Target, uroporphyrinogen-III synthase from Haliscomenobacter: MTIFISRQLSPDSPFYHLLPADKVKIIGESLVAFEVLEFGTLPEVDWCFFSSRNAVHFFFQGLKAAGLNLPSAVKLAVLGDGTAKALKQQGHVADFAGNGDPQTVGEAFGIVAAGQSVLFPRAAQSRESIQKILADAVTIFDLVVYNNVPRKDFVLPAADVLVFTSPLNAQAYFSCYPQQDGQTTVAIGQTTLQALTELGIKNVHTAATPTEEVLAEICKSQLAI

Starting binder, an 89-residue minibinder: MSLVEKALLEIYKAKGDEFGLEAVLNPPPGLIVPDEDDGQYYTLVSAKLSKDGKTVKLVFISDFGETENITYSREELEKKIEEVAKEYR

Computed backbone of the complex, before any changes:
């Protein structure tokens, strides 16, 4: 039995512990890509705040593409360690580094940057969590620098069971491959189920809990059929 | 809701009356939650109390193998746990 799951699996995954290796072949791969969104100008700001690794990467890529430089007077803030690492890879060090929790970081940064202007490079679909926390403390300038999109550059073998961990992964898969007769599809939750329903996909099992353990147990039940 | 708050809610749903710090330190295997700001999905792979008992480190891994660490004081995390339990029963 061949199982596709729309994410990279760690060696410790329940998929490798709960499923018999002699009966199951597992293919784990994300079908999500990132689309660069270019910008032509920057506002004058006191700070630039990065809430993700991708925001860092696509912001600096966008600066280069536009022939712009970040003024040396602009202070840099990061949400957490992963974002700080990405900033360092761009040759910069953060003036403020948070613990990764938007509420904790937003409260601390709001004190540090009170009354100042802050640029927020972000994904197009961001819920703007930290901006909402900071709304009364700082002047906010959003800059959309990338979007999450379905990949089109993948080739996958036939699979008996498809496991989707997001709507976008489901959309990507079925834009390239039709559903096969007797193929089982598994949704991590209701939002992914809704996406599959809108694509016209049938024979969908939905996990009660969004865990690799529950997803693997659903896959295991297909061996007994 | 933040990445951590989404993880706590799913642990609450799984544990019910047994929800608390111990449940958070022993999360369901392969718990997957979205980050609604970057649009990525993360696995909570560990939640460990420090040797001095004062801090908790949560380790998340993205679909692309990228690690995000979030460290709380024990008291701060226990407060978030109580808030989730109170709001969602």
């Amino acid at each position: 039995m061949t199982i596709f799951i729309s994410r990279q699996l760690s060696p410790d995954s329940p998929f490798y512990h709960l499923l018999p290796a002699d009966k199951v072949k597992i293919i784990g791969e994300s079908l999500v890509a990132f689309e660069v969104l270019e910008f032509g100008t920057l506002p004058e700001v006191d700070w630039c705040f990065f809430s993700s690794r991708n925001a860092v990467h696509f912001f600096f890529q966008g600066l280069k593409a536009a022939g712009l430089n970040l003024p040396s007077a602009v202070k840099l803030a990061v949400l957490g360690d992963g974002t700080a690492k990405a900033l360092k890879q761009q040759g910069h060090v953060a003036d403020f580094a948070g613990n990764g929790d938007p509420q904790t970081v937003g409260e601390a940064f709001g004190i540090v940057a009170a009354g100042q202007s802050v640029l927020f490079p972000r994904a197009a679909q961001s819920r703007e969590s930290i901006q909402k926390i900071l709304a009364d403390a700082v002047t906010i300038f959003d800059l959309v620098v990338y979007n999450n999109v379905p990949r089109k550059d993948f080739v996958l073998p036939a699979a008996d069971v498809l496991v989707f961990t997001s709507p976008l992964n489901a959309q990507a898969y079925f834009s390239c491959y039709p559903q096969q007769d007797g193929q089982t599809t598994v949704a991590i939750g209701q939002t992914t189920l809704q996406a599959l329903t809108e694509l016209g996909i049938k024979n969908v099992h939905t996990a009660a809990t969004p865990t690799e353990e529950v997803l693997a147990e659903i896959c295991k039940s297909q061996l007994a059929i | 809701m933040s990445l951590v708050e989404k993880a706590l809610l799913e642990i609450y749903k799984a544990k019910g009356d047994e929800f608390g710090l111990e449940a958070v330190l022993n999360p369901p295997p392969g718990l997957i939650v979205p980050d609604e700001d970057d649009g990525q999905y993360y696995t909570l792979v560990s939640a460990k109390l420090s040797k001095d008992g004062k801090t908790v480190k949560l380790v998340f891994i993205s679909d692309f193998g990228e690690t995000e660490n979030i460290t709380y004081s024990r008291e701060e995390l226990e407060k978030k746990i109580e808030e989730v339990a109170k709001e969602y029963r």

The site was broad and largely polar, taking in the target's Ser126–Ser129 stretch, Arg7, Arg53, Phe34, Asn99–Asp101 and Pro210–Glu213. All structures and binding effects here are computed predictions, not experimental results. Each round changed the baseline, meaning the best design so far. Mutated residues are the binder's, and their partners are the target's.

Round 1 tried Gln40→Glu in the second strand, where the glutamine rested against Phe34. Think of it as a predicted upgrade to binding. Glu40 kept that contact and added a salt bridge to Arg53 and a hydrogen bond to Asn54, so a negative charge probably suited this basic, polar patch. It became the baseline.

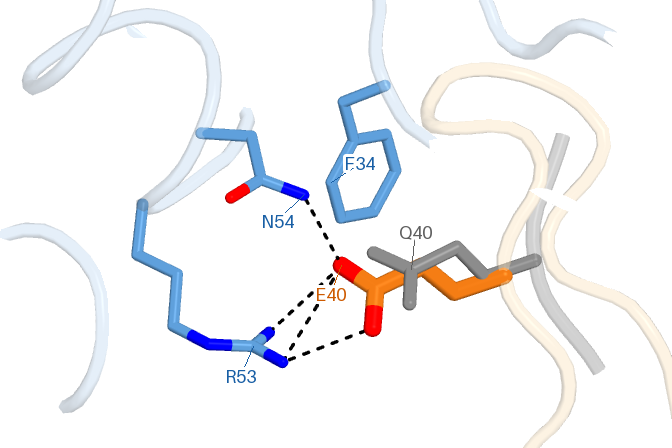
Gln40→Glu beside target Phe34, Arg53 and Asn54, with the old side chain gray, the new one orange and target residues blue. In every panel, a dashed line is a polar contact in that particular model; a bond that most other predictions lack is treated as absent in the text.

Round 2 made Asp37→His. This loop aspartate hydrogen-bonded to Ser126, Ser129 and the backbone from Arg127 to Ser129. With histidine, the binder was predicted to rank far below the baseline. His37 found no stable partner, and neighboring Glu36 lost hold of Arg127. A compact carboxylate can accept hydrogen bonds from hydroxyls and backbone amides at once, which a bulkier ring probably could not reproduce.

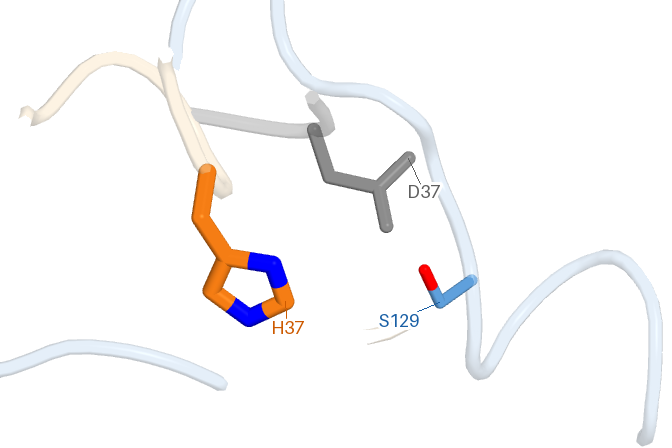
Asp37→His near target Ser129, with the old binder overlaid on the new pose.

Round 3 paired Glu36→Asp with Ser62→Gln. Loop residue Glu36 lay against Arg127 and bonded to it backbone to backbone, while Ser62, in the third strand, hydrogen-bonded to Arg53. For predicted binding, the pair was strongly detrimental. Asp36 kept its contacts, but Gln62 only grazed Arg53, and Glu40 and Tyr42 lost their bonds to that arginine. Disruption around Arg53 was a plausible cause, though neither mutation was tested alone.

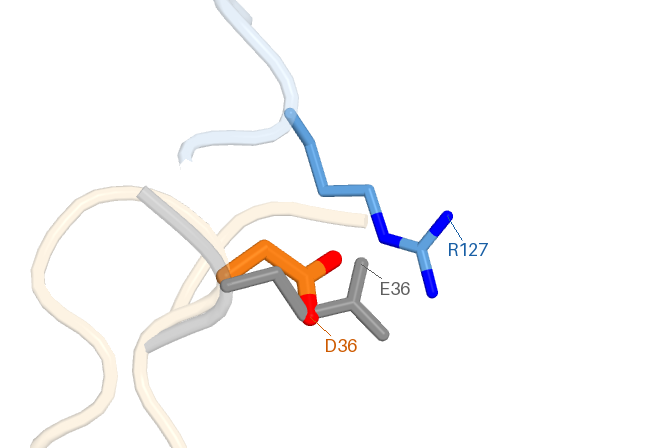
Glu36→Asp beside target Arg127.

Round 4 tested Asp38→Met, at a loop residue that touched Ser52 and bonded through its backbone to Tyr146. Carrying it, the binder was expected to bind much worse than the baseline. Met38 made only a backbone bond to Asn148, while the Glu36–Arg127 backbone bond and an Asp37–Ser126 bond disappeared. A long, greasy side chain seemed to unsettle this polar loop.

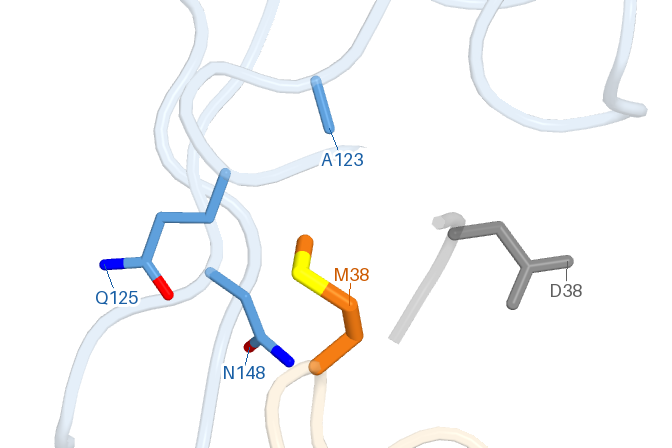
Asp38→Met near target Ala123, Gln125 and Asn148, with the old binder overlaid on the new pose.

Round 5 combined Glu10→Arg in the first helix with Glu76→Gln in the third. Glu10 leaned on Pro210, and Glu76 just brushed Thr104. Together they were predicted to reduce affinity relative to the baseline. Both new residues touched the same partners as before, so the local contacts offered no explanation, and neither mutation could be singled out.

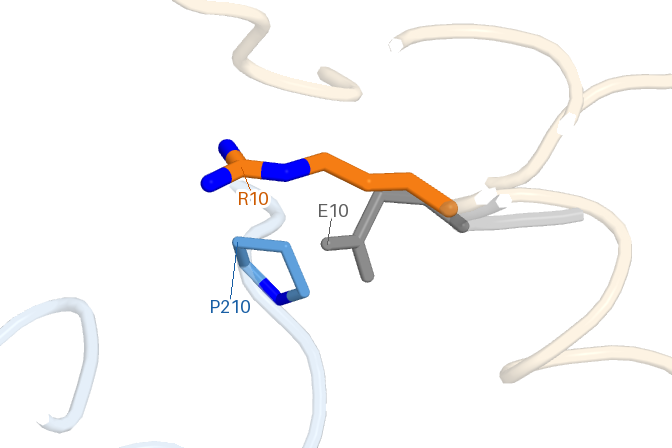
Glu10→Arg beside target Pro210.

Round 6 made Glu36→Gln, at the residue lying along Arg127. The resulting binder was predicted to stick less well than the baseline. Gln36 kept the packing and backbone bond, although the Glu40–Arg53 salt bridge and the Asp38–Ser52 contact were lost. Negative charge near Arg127 may have helped even without a steady salt bridge.

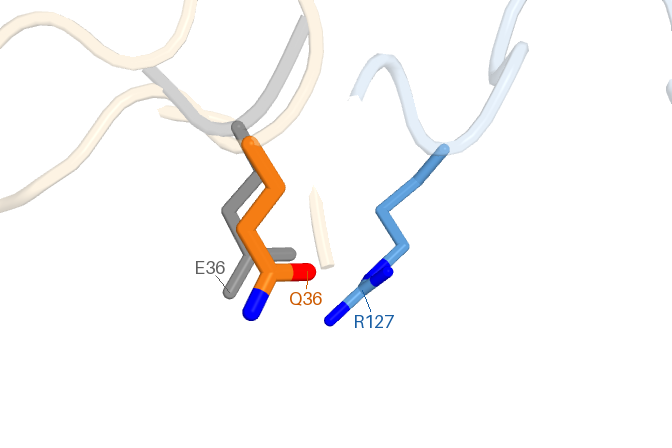
Glu36→Gln beside target Arg127.

Round 7 tried Asn69→Thr in the fourth strand, where the asparagine skimmed Asp81 and Asn99. Consider this one neutral for predicted binding. Threonine made the same faint contacts, suggesting that little depended on this side chain. The baseline stayed.

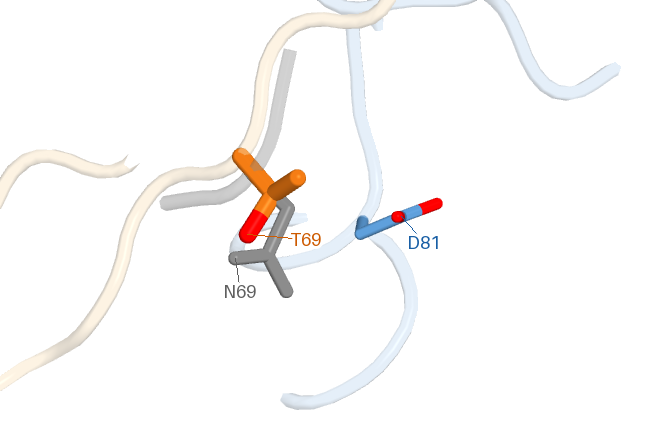
Asn69→Thr near target Asp81.

Round 8 joined Asp38→His to Lys80→His. Asp38 contacted Ser52 and Tyr146, and Lys80, in the third helix, formed a salt bridge with Asp101. With both, the binder's predicted rank fell far below the baseline. His38 kept only the backbone bond to Tyr146, Glu36 let go of Arg127, and the shorter, mostly neutral His80 hardly reached Asp101. The loop disturbance echoed Asp38→Met, but the missing salt bridge could also have mattered.

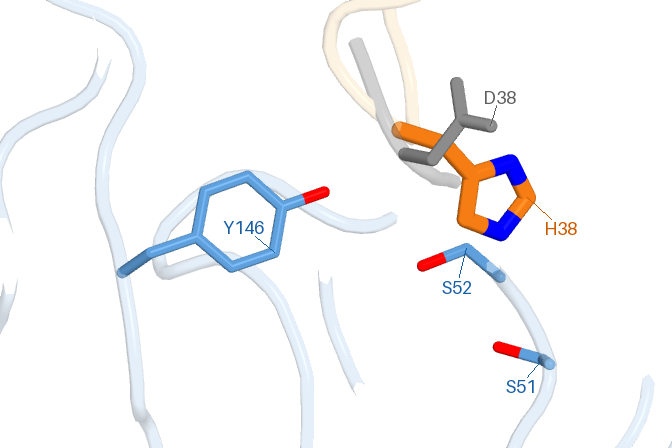
Asp38→His near target Ser51, Ser52 and Tyr146.

Round 9 tested Tyr72→Arg in the fourth strand, where the tyrosine lay against Asp101 and hydrogen-bonded to it. The mutation was detrimental to modelled binding. Arg72 did form a salt bridge with Asp101, but Glu40 and Tyr42 lost their bonds to Arg53. The flexible arginine may have positioned the binder less well than the ring had, so a new charge pair was no guarantee of improvement.

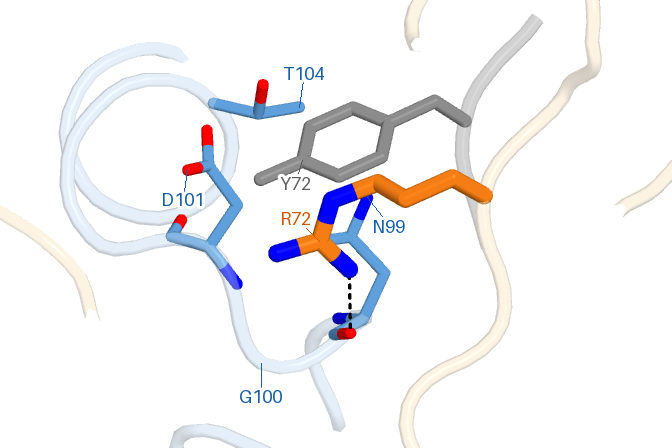
Tyr72→Arg near target Asn99, Gly100, Asp101 and Thr104.

Round 10 combined Asp37→Ser with Tyr72→Arg, changing the residues bonded to Ser126–Ser129 and to Asp101, respectively. This binder was predicted to bind far worse than the baseline. Arg72 paired with Asp101 and bonded to the Asn99 backbone, but Ser37 merely brushed Ser51, Ser126 and Tyr146. Since Arg72 alone had cost less, the extra drop pointed to position 37. Small and polar was apparently not enough without the carboxylate.

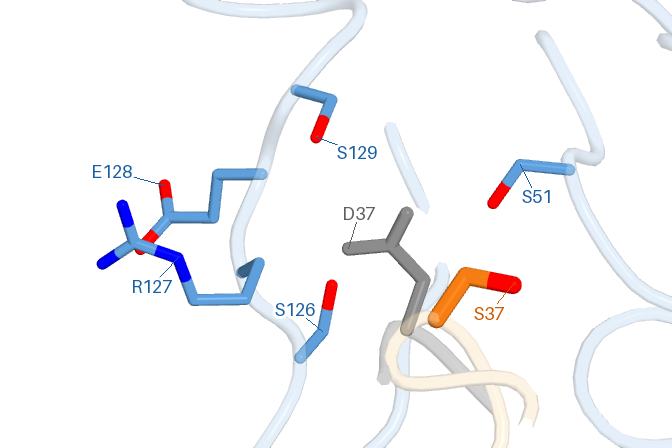
Asp37→Ser near target Ser51 and Ser126–Ser129.

Round 11 made Gly20→Asp in a loop and Ile61→Met in the third strand. Neither original residue had a lasting contact with the target. The pair was predicted to enhance affinity over the baseline. Asp20 still had no partner, whereas Met61 settled against Leu9 and Ser10 and bonded through its backbone to Arg7. Methionine's longer, unbranched chain plausibly reached a surface isoleucine could not, although an indirect contribution from Asp20 remained possible. Both joined Glu40 in the new baseline.

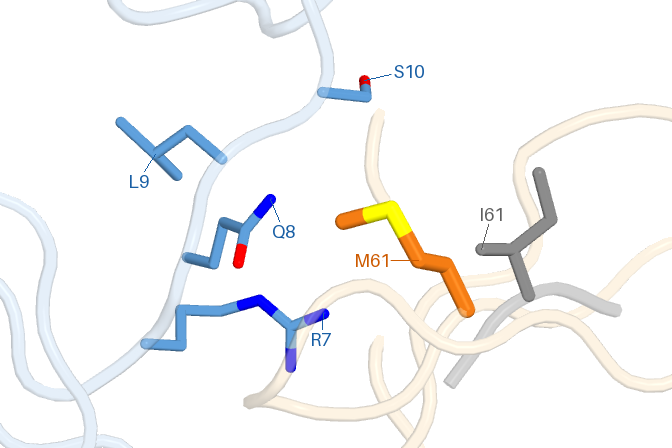
Ile61→Met beside target Arg7, Gln8, Leu9 and Ser10.

Round 12 tried Gly39→Val in the second strand, where the glycine backbone hydrogen-bonded to Asn148. The binder bearing valine was expected to hold on less well than the baseline. Val39 pressed against Gln125 and Asn148 but gave up the hydrogen bond, and Asp37 lost its bonds to Ser126. The branched side chain probably pushed the adjoining loop out of position.

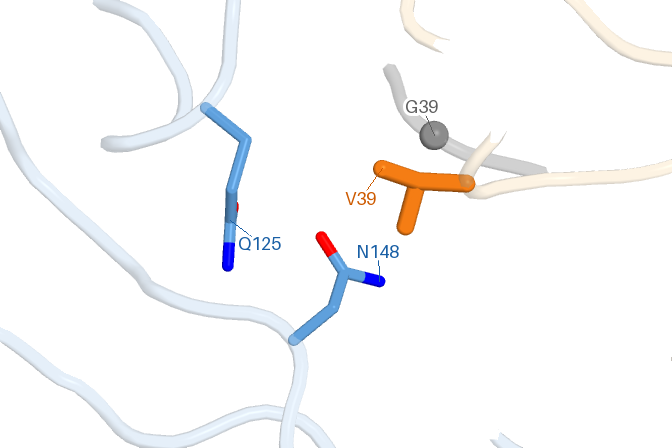
Gly39→Val beside target Gln125 and Asn148.

Round 13 tested Ile70→Val in the fourth strand, where isoleucine sat on Gly100. It counted as neutral for computed binding. Valine covered Gly100 and also touched Asp101, so the extra carbon seemed dispensable. The baseline kept isoleucine.

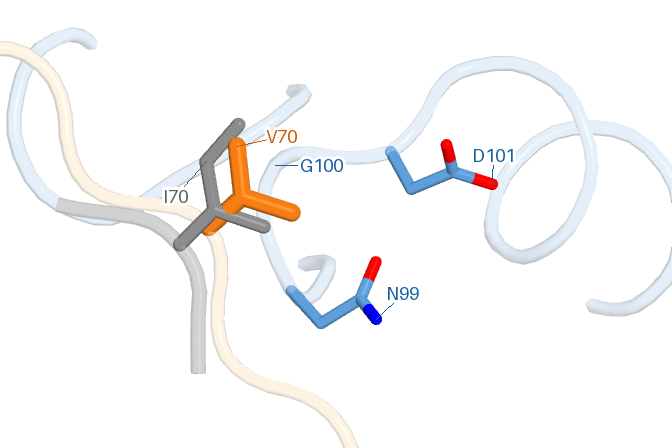
Ile70→Val near target Asn99, Gly100 and Asp101.

Round 14 made Phe64→Ile, at a loop residue nestled against Ser30, Val32 and Phe34. With it, the binder was predicted to rank alongside the baseline. Ile64 only skimmed Gln8, Ser30 and Phe34, but new contacts elsewhere, including Tyr41 on Pro167 and Asp63 bonding to Asn169, may have compensated. The mutation was not kept.

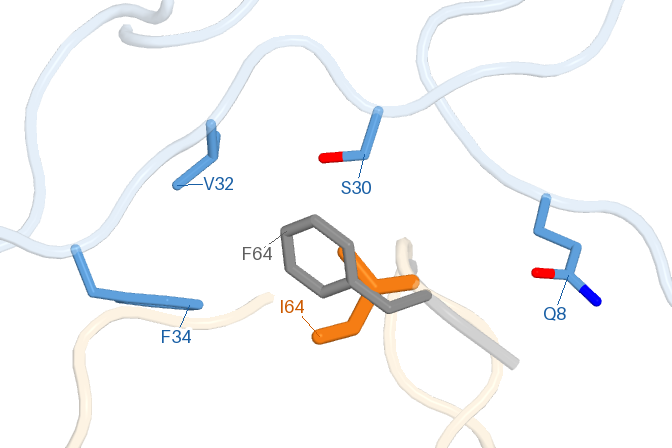
Phe64→Ile near target Gln8, Ser30, Val32 and Phe34.

Round 15 tried Pro29→Asn in a loop, where proline touched Glu213 and shared a backbone hydrogen bond with it. For predicted binding, the change was neutral. Asn29 retained both interactions and also touched Pro14, suggesting that the backbone mattered more than the ring. The baseline was unchanged.

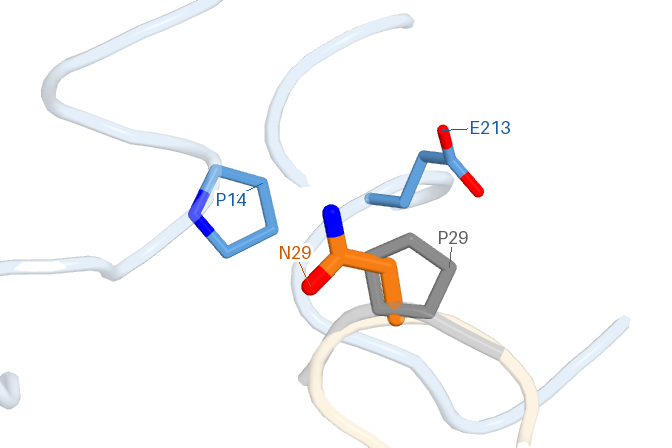
Pro29→Asn beside target Pro14 and Glu213.

The best design overall came from round 11 and carried Gly20→Asp, Gln40→Glu and Ile61→Met. It was predicted to bind better than the start, with a confidently modelled interface.

Final sequence: MSLVEKALLEIYKAKGDEFDLEAVLNPPPGLIVPDEDDGEYYTLVSAKLSKDGKTVKLVFMSDFGETENITYSREELEKKIEEVAKEYR

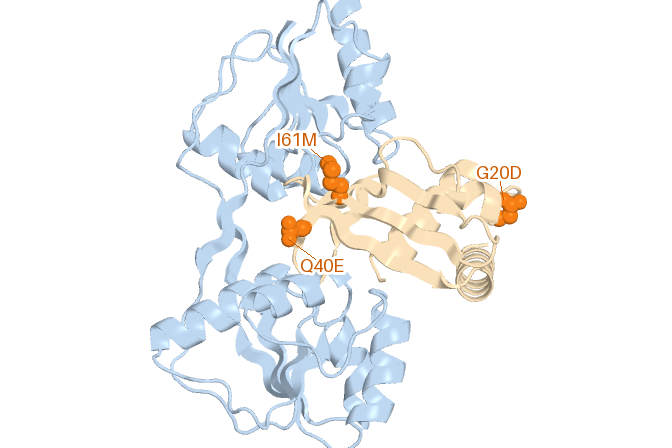
The final complex, with the target pale blue, the binder pale orange and side chains that differ from the start as orange spheres.

The predictions favored, above all, an intact binder segment from 36 to 39: glutamate along the target's Arg127, aspartate at 37 bonding into Ser126–Ser129, aspartate at 38, and glycine at 39 leaving room beside Asn148. They also favored glutamate at 40, although its Arg53 salt bridge was absent from the final model, where the binder's Glu68 paired with that arginine. Methionine at 61 against Leu9 and Ser10 looked useful, but was only tested alongside Asp20. At the target's Asp101, tyrosine at 72 was preferred to arginine, and the case for Lys80, like that for Ser62, rested on a double mutation. Binder positions 29, 64, 69 and 70 each tolerated the substitution tried. The predictions argued against removing the acids at 36–38, adding bulk at 39, or gaining a contact at the expense of existing hydrogen bonds.